Engineer: This site mixes greasy helical side chains with charged residues and acid-rich loops, so a binder must cover nonpolar surface without stranding charges away from water. The target is homeobox protein HD-8 from Nosematidae.

Its sequence is: MDEKEYDTVIGLLKLKSMNKSQTPHVKSKKTLKQKRILERVFQITSYPSSITQQDISIILNIPQRSVQIWFQNARHKLKNRTNKDELLDDNNEIPPSVLFKLVNDNKI

The starting binder, a nanobody, is: QVQLQESGGGLVQAGGSLRVSCAASGRTFSIHTMAWFRQAPGKEREFLAAMNEYGFTRYGDSVRGRFTISRDYAKNSVDLQLDGLRPEDTAVYYCAASEDLFLSTNLERYDYWGQGTQVTVSS

Computed backbone of the complex, before any changes:
Amino acid sequence: MDEKEYDTVIGLLKLKSMNKSQTPHVKSKKTLKQKRILERVFQITSYPSSITQQDISIILNIPQRSVQIWFQNARHKLKNRTNKDELLDDNNEIPPSVLFKLVNDNKI
Amino acid sequence: QVQLQESGGGLVQAGGSLRVSCAASGRTFSIHTMAWFRQAPGKEREFLAAMNEYGFTRYGDSVRGRFTISRDYAKNSVDLQLDGLRPEDTAVYYCAASEDLFLSTNLERYDYWGQGTQVTVSS
């Protein structure tokens, strides 16, 4: 699947998610697969853009606010565990093709 | 388990160009990031560039705009193109690799190291 096909897939998934009824905030437990993929994204960037967070939300089927909070917590944990600042504020916008590759590479 | 081998070093005149290559062998499936460092005599090892398996890159400030990291999929190698070379670029150039995706400037993040290739830039 080429880059244009990945962009088309994510666009269609976004349209499908817009047709779902909104629900009240409900905490949900992340699967081991979801956690592993989030950790790999965090290694690429500590500060994913809002667009990348939206794409992650769609691909992993996690509310975007939960993605946002996950990255906030991950940044806090990393800063607390090291004497050096290893937070990477770069690579903030990750192409959908890379996000799909991350999912495929981290099968559970 | 993973071996890294640098090649392409040599003697070049100031203003010239050189391409160094790093080939990985062994259990390479665990390698997710490869990087280049250099060490001049009497100095500490300096970060030059890194690339992870998804193509994201990072460059050291001293070499930005002059050095370009790239992957050669046919050779299964990570190369560093050295342009605009100066006598100050004379050093041993080291390839490094890690098992995570972090594009780190810290030596301690890299699990595997090559033996280095000498680059000498004459005035």

Analyst: Every structure and outcome here is a prediction, and none rests on measured binding. Numbering is sequential along each chain, with no antibody scheme.

Engineer: The first round is F56V+D100T+L101W. In the binder's CDR2 loop, Phe56 rests against target Ile44, Asn91 and Ile94. In CDR3, Asp100 grazes target Gln43, while Leu101 covers target Arg40, Gln43 and Ile44 and makes a backbone hydrogen bond to Gln43. What happens?

Analyst: Predicted binding is weaker. Val56 trades target Ile94 for Val98, and Trp101 misses target Ile44. Poorer nonpolar fit is plausible, though no single substitution can be blamed.

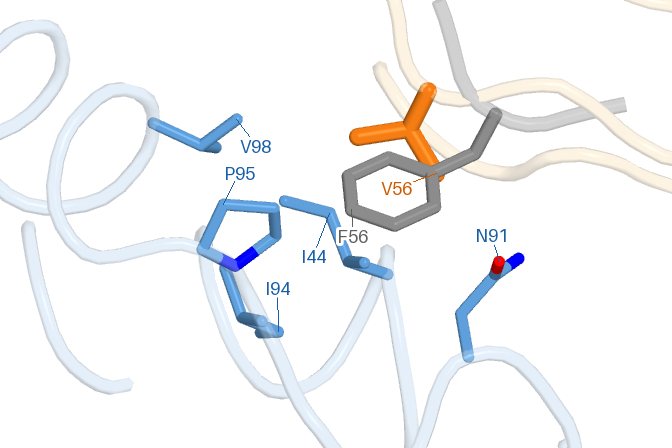
F56V is shown near target Ile44, Asn91 and Ile94, with the old side chain gray, the new one orange and the target blue. Throughout, dashed lines are the polar contacts of just the one model drawn; the text follows the consensus of the predictions, so the two can differ.

Engineer: What about L103V in CDR3, where Leu103 only brushes target Asn91?

Analyst: It weakens predicted binding. Val103 skims target Gln43 instead. Such light contacts explain little, though valine's branching near the backbone might alter the loop.

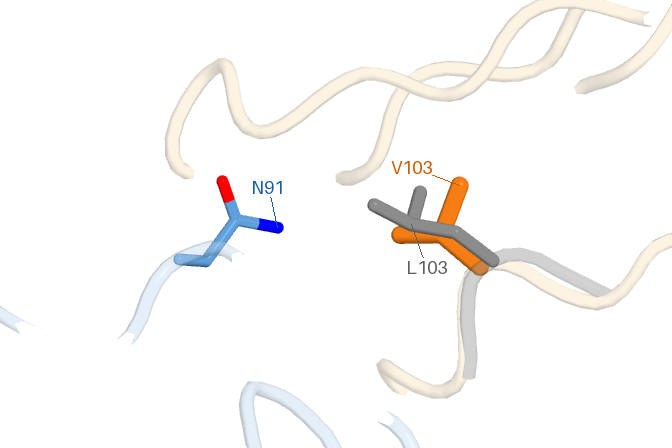
L103V is shown beside target Asn91.

Engineer: L107P changes a CDR3 leucine with no lasting target contact. Does it matter?

Analyst: Predicted binding is about the same, so the starting design remains the current lead. Pro107 also makes no stable contact, and the loop apparently accommodates its rigidity.

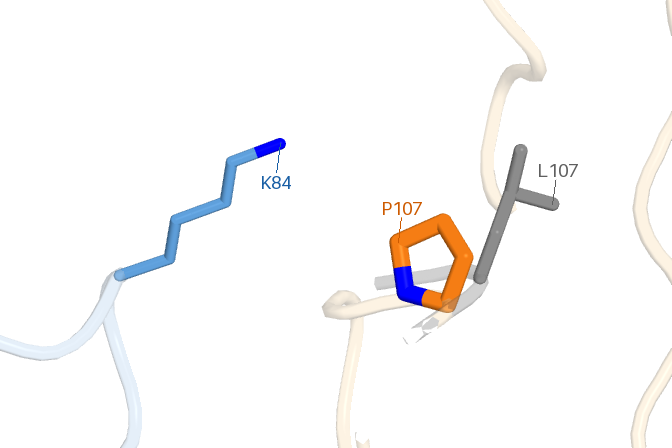
L107P is shown with target Lys84.

Engineer: Next is Y54N+F56W+L101P. Tyr54, in CDR2, lies against target Val98, Lys101 and Leu102 and hydrogen-bonds to Asp105. Binder Phe56 and Leu101 share target Ile44.

Analyst: Predicted binding is much weaker, and no reliable arrangement of the complex emerges. Shrinking, enlarging and stiffening three contact residues at once may disrupt the fit.

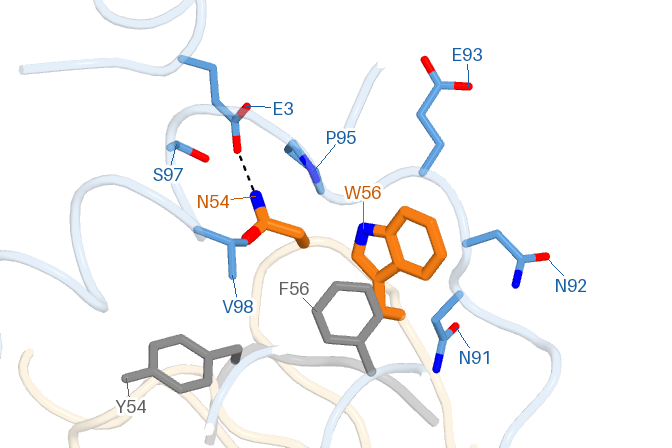
F56W and Y54N appear with target Asn91, Pro95 and Val98.

Engineer: And N106L? Asn106, in CDR3, touches target Lys84 and hydrogen-bonds to Glu86.

Analyst: There is little change in predicted binding. Leu106 meets target Asn83, and binder Arg58 settles against target Leu88. The hydrogen bond seems dispensable, or new packing offsets its loss.

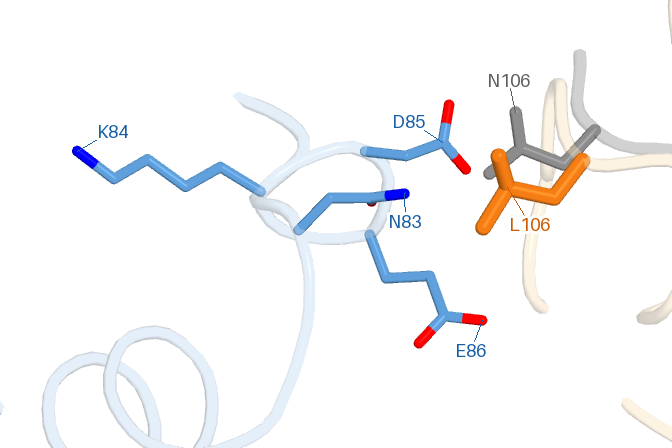
N106L appears with target Asn83, Lys84 and Glu86.

Engineer: Y54L+R58L+D100E replaces the tyrosine bonded to target Asp105, plus Arg58 and Asp100, which lightly touch target Leu88 and Gln43 respectively.

Analyst: The result is far weaker predicted binding. The binder cannot be placed with confidence, so there are no contacts to explain the loss.

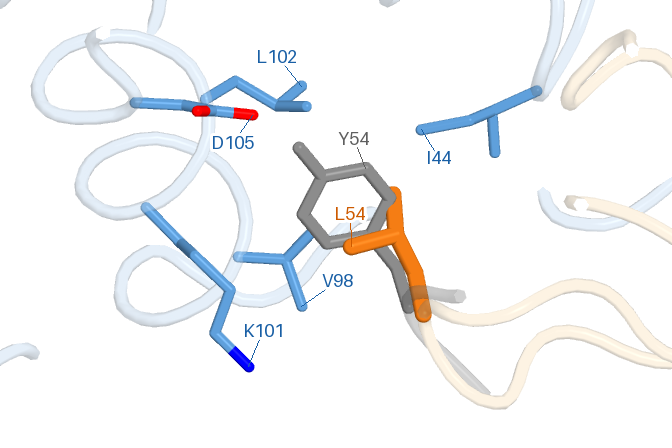
Y54L is drawn with target Val98, Lys101, Leu102 and Asp105.

Engineer: How does F102L fare? Phe102, in CDR3, leans on target Gln43.

Analyst: Predicted binding holds roughly level, and the current lead stays. Leu102 keeps target Gln43 and adds Leu88, suggesting that an aromatic ring is unnecessary here.

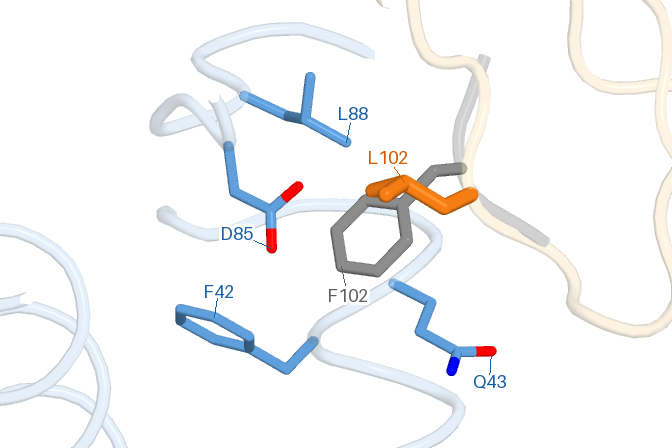
F102L is drawn with target Gln43 and Leu88.

Engineer: L103F puts a ring in place of the leucine that brushes target Asn91.

Analyst: Predicted binding becomes much weaker. Phe103 reaches target Leu88 and CDR2 gains contacts, while binder Leu101 leaves target Ile44. Since valine also costs something, leucine's shape may best support this loop.

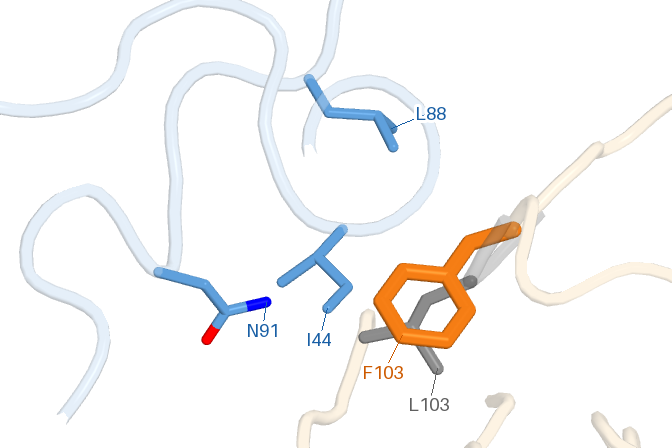
L103F is shown among target Ile44, Leu88 and Asn91.

Engineer: What of F56I alone, replacing the ring against target Ile44, Asn91 and Ile94?

Analyst: That makes predicted binding far weaker. Ile56 keeps target Ile44 and Asn91 but, like valine, exchanges Ile94 for Val98. A broad, flat ring probably fills this patch better than a branched chain, although both are hydrophobic.

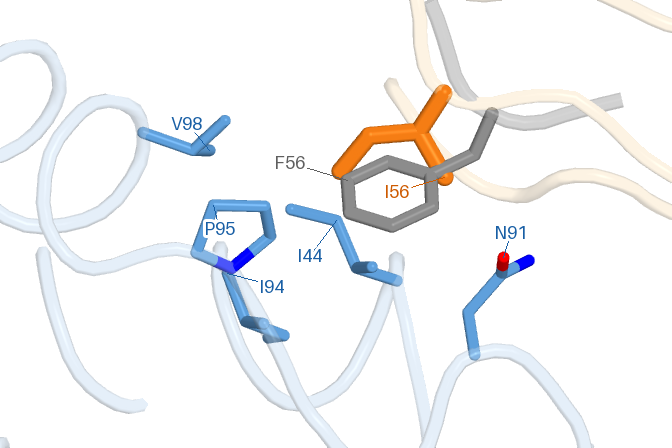
F56I is shown with target Ile44, Asn91, Ile94 and Val98.

Engineer: Now Y54L+D100T+L101F. Tyr54 lies along target Val98, Lys101 and Leu102, Asp100 skims target Gln43, and Leu101 spans target Arg40, Gln43 and Ile44.

Analyst: Much weaker binding is predicted. Leu54 cannot hydrogen-bond to target Asp105. Phe101 keeps its backbone bond but packs against target Ile108 instead, so its ring may fit leucine's spot poorly. The individual effects cannot be separated.

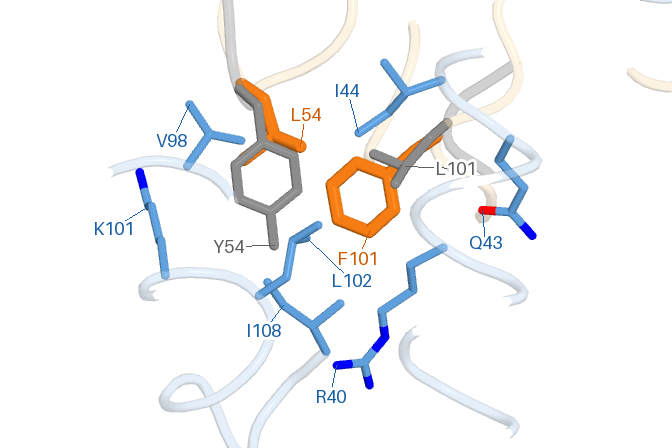
Y54L and L101F appear with target Gln43, Ile44, Val98 and Ile108.

Engineer: Then comes D100T+F102R+E108R, all in CDR3. Asp100 grazes target Gln43, Phe102 rests on it, and binder Glu108 has no regular partner.

Analyst: Predicted binding is stronger, and all three enter the current lead. Arg102 hydrogen-bonds to the backbone of target Glu86 and lies against Leu88, while binder Thr100 and Arg108 gain no contacts. Binder Tyr54, Phe56 and Thr57 add contacts with target Arg40, Val98 and Asn91 respectively, though Leu101 loses target Ile44. Removing two acids and adding two arginines plausibly suits the acidic target loop, but the credit belongs to the set.

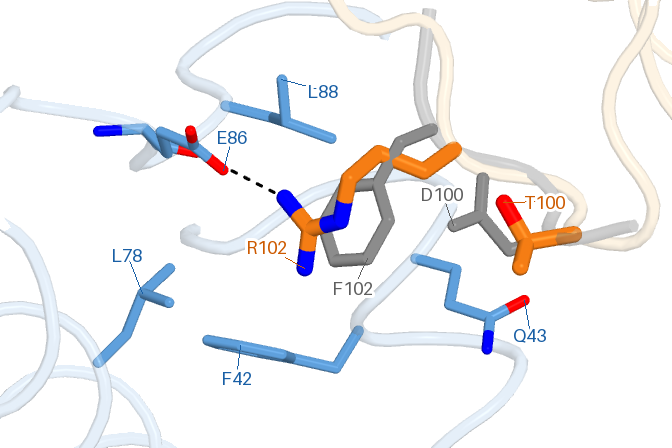
F102R and D100T appear with target Gln43, Glu86 and Leu88.

Engineer: On that design, what does Y54V do? Tyr54 now hydrogen-bonds to target Arg40 and Asp105 while covering Val98, Lys101 and Leu102.

Analyst: Predicted binding is essentially unchanged, and tyrosine stays. Val54 retains target Val98 and Lys101 without either hydrogen bond, so those bonds appear optional. Shifts elsewhere may compensate, including binder His32 bonding to the backbone of target Lys107.

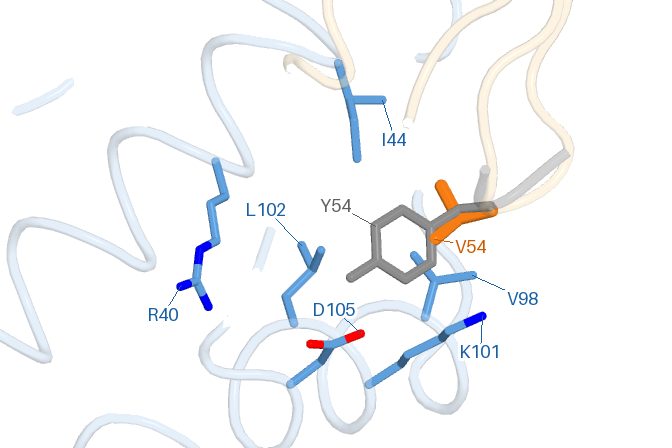
Y54V is drawn with target Arg40, Val98, Lys101 and Asp105.

Engineer: R102Y swaps out the arginine that meets target Leu88 and the Glu86 backbone.

Analyst: Predicted binding comes out weaker. Tyr102 rests on target Gln43, as phenylalanine did, and the bond to Glu86 disappears. Arginine's reach and positive charge likely suit the acidic loop better.

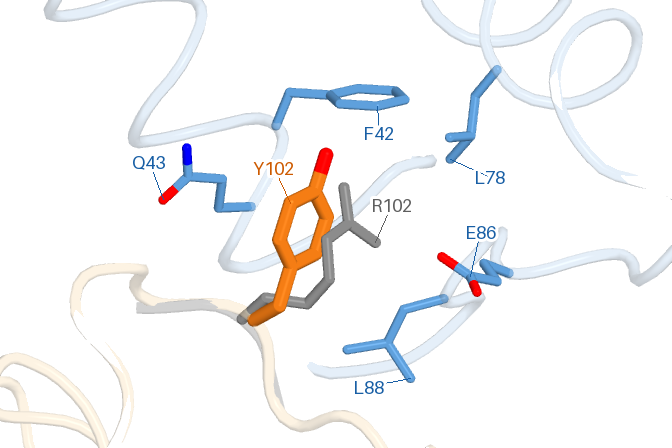
R102Y is drawn with target Gln43, Glu86 and Leu88.

Engineer: How about L101D+R102S+N106V? Leu101 sits against target Arg40 and Gln43, while binder Arg102 and Asn106 both hydrogen-bond to target Glu86.

Analyst: This gives far weaker predicted binding. Asp101 forms a salt bridge with target Arg40, Ser102 touches target Gln43, and Val106 meets target Glu86 without a hydrogen bond. Losing nonpolar bulk and both bonds to that loop may outweigh the new charge pair.

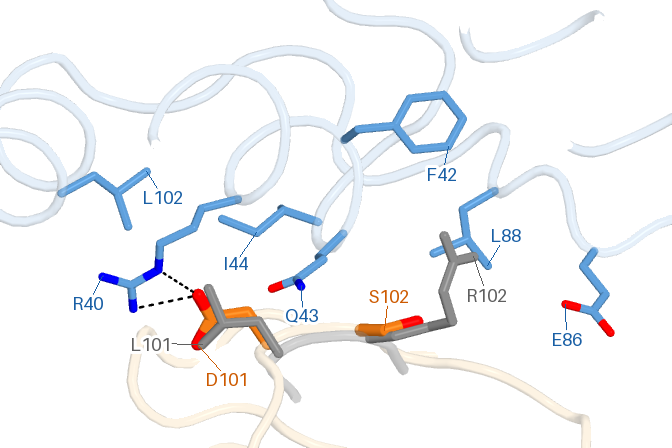
L101D and R102S are shown with target Arg40, Gln43 and Glu86.

Engineer: F56T+L101Q+N106Y changes the ring on target Ile44, Asn91, Ile94, Pro95 and Val98, the leucine on target Arg40 and Gln43, and the asparagine bonded to target Glu86.

Analyst: Binding is predicted to be much weaker. The binder shifts position: Thr56 only skims its patch, Gln101 lacks the backbone bond to target Gln43, and Tyr106 meets target Asp89. Polar replacements at 56 and 101 may anchor it less well.

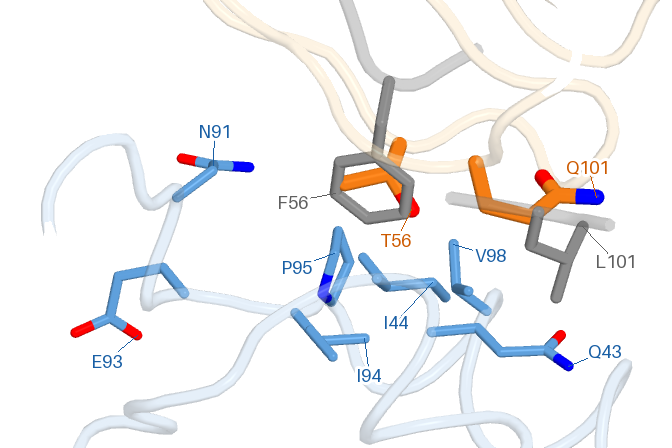
F56T and L101Q are shown with target Gln43, Ile44, Asn91 and Val98.

Engineer: And L101D by itself, replacing the leucine against target Arg40 and Gln43?

Analyst: Predicted binding is far weaker, even though Asp101 keeps the backbone bond and pairs with target Arg40. Stripping water from a carboxylate is costly, and the salt bridge probably cannot repay both that and the loss of leucine's packing.

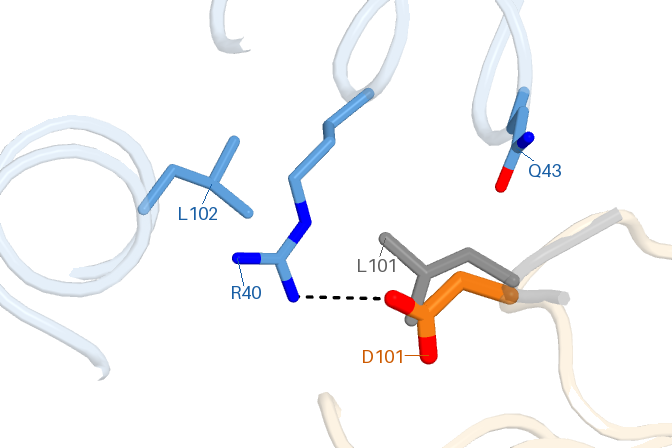
L101D appears with target Arg40, Gln43 and Leu102.

Engineer: Consider Y54L+L101F+R102T. Tyr54 bonds to target Arg40 and Asp105, Leu101 contacts target Arg40 and Gln43, and Arg102 reaches target Glu86 and Leu88.

Analyst: Together they leave predicted binding much weaker. Leu54 keeps only target Val98 and Leu102, Phe101 lies against target Arg40 and Leu102, and Thr102 scarcely reaches target Gln43. Losing the arginine likely contributes, and altered packing may add to the cost.

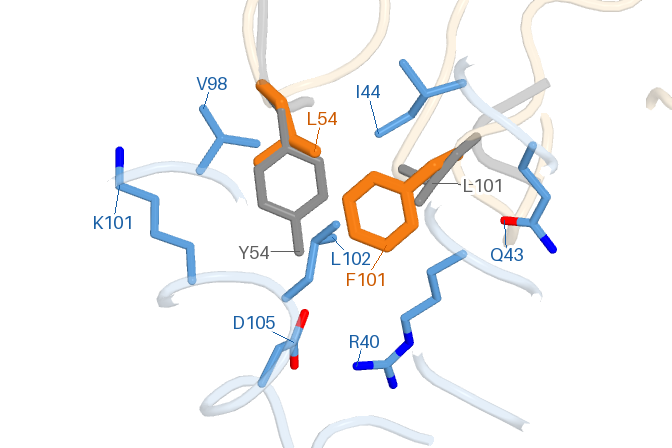
Y54L and L101F appear with target Arg40, Gln43, Val98 and Leu102.

Engineer: What does H32S do in CDR1? His32 touches target Arg40 in the starting design but has no consistent contact in the current lead.

Analyst: It makes predicted binding stronger and is kept. Ser32 has no consistent contact either, but binder Leu101 regains target Ile44, and Tyr54 loses its bond to target Arg40. A smaller residue may let neighboring loops settle, though the contacts give no clear explanation.

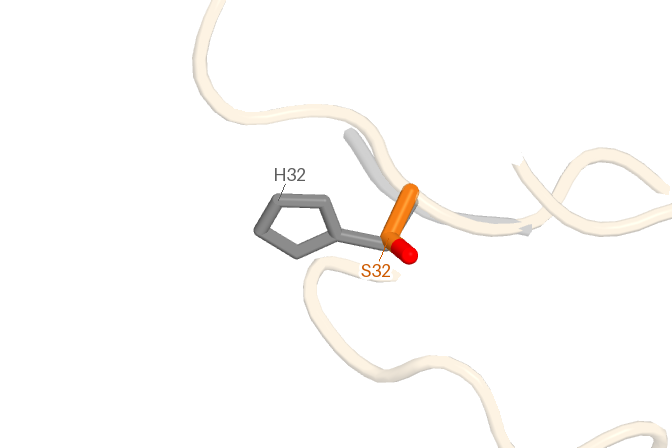
H32S is shown with no target residue close enough to draw.

Engineer: Which design comes out best overall?

Analyst: The one carrying H32S+D100T+F102R+E108R. Its predicted binding is stronger than the starting design's, with moderate confidence in the modelled interface.

Its sequence is: QVQLQESGGGLVQAGGSLRVSCAASGRTFSISTMAWFRQAPGKEREFLAAMNEYGFTRYGDSVRGRFTISRDYAKNSVDLQLDGLRPEDTAVYYCAASETLRLSTNLRRYDYWGQGTQVTVSS

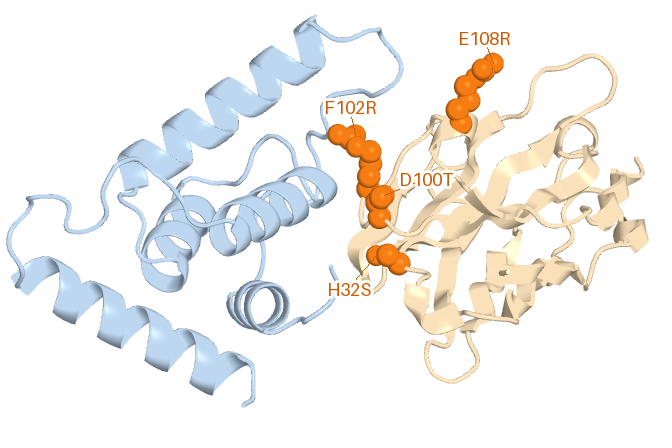
The whole final complex shows the target in pale blue, the binder in pale orange and the changed side chains as orange spheres.

Engineer: So what does this target want from a binder?

Analyst: The predictions favor two nonpolar anchors: phenylalanine at binder position 56, against target Ile44, Asn91, Ile94 and Val98, and leucine at 101, against target Arg40, Gln43 and Ile44. Backbone hydrogen bonds from binder Thr57 to target Asn91 and from Leu101 to target Gln43 accompany them.

They also favor positive charge facing the acidic loop. Binder Arg102 reaches the backbone of target Glu86, while Arg58 and Arg109 form salt bridges with target Glu86 and Asp85 respectively. On the binder's periphery, leucine at 103 and serine at 32 are preferred despite little direct contact. Position 54 accepts tyrosine or valine against target Val98 and Lys101, while 106 tolerates leucine and 107 proline.

The predictions argue against isoleucine at 56, aspartate at 101, tyrosine in place of Arg102, and valine or phenylalanine at 103. Every combination that replaces either anchor also weakens predicted binding, even when it gains new contacts.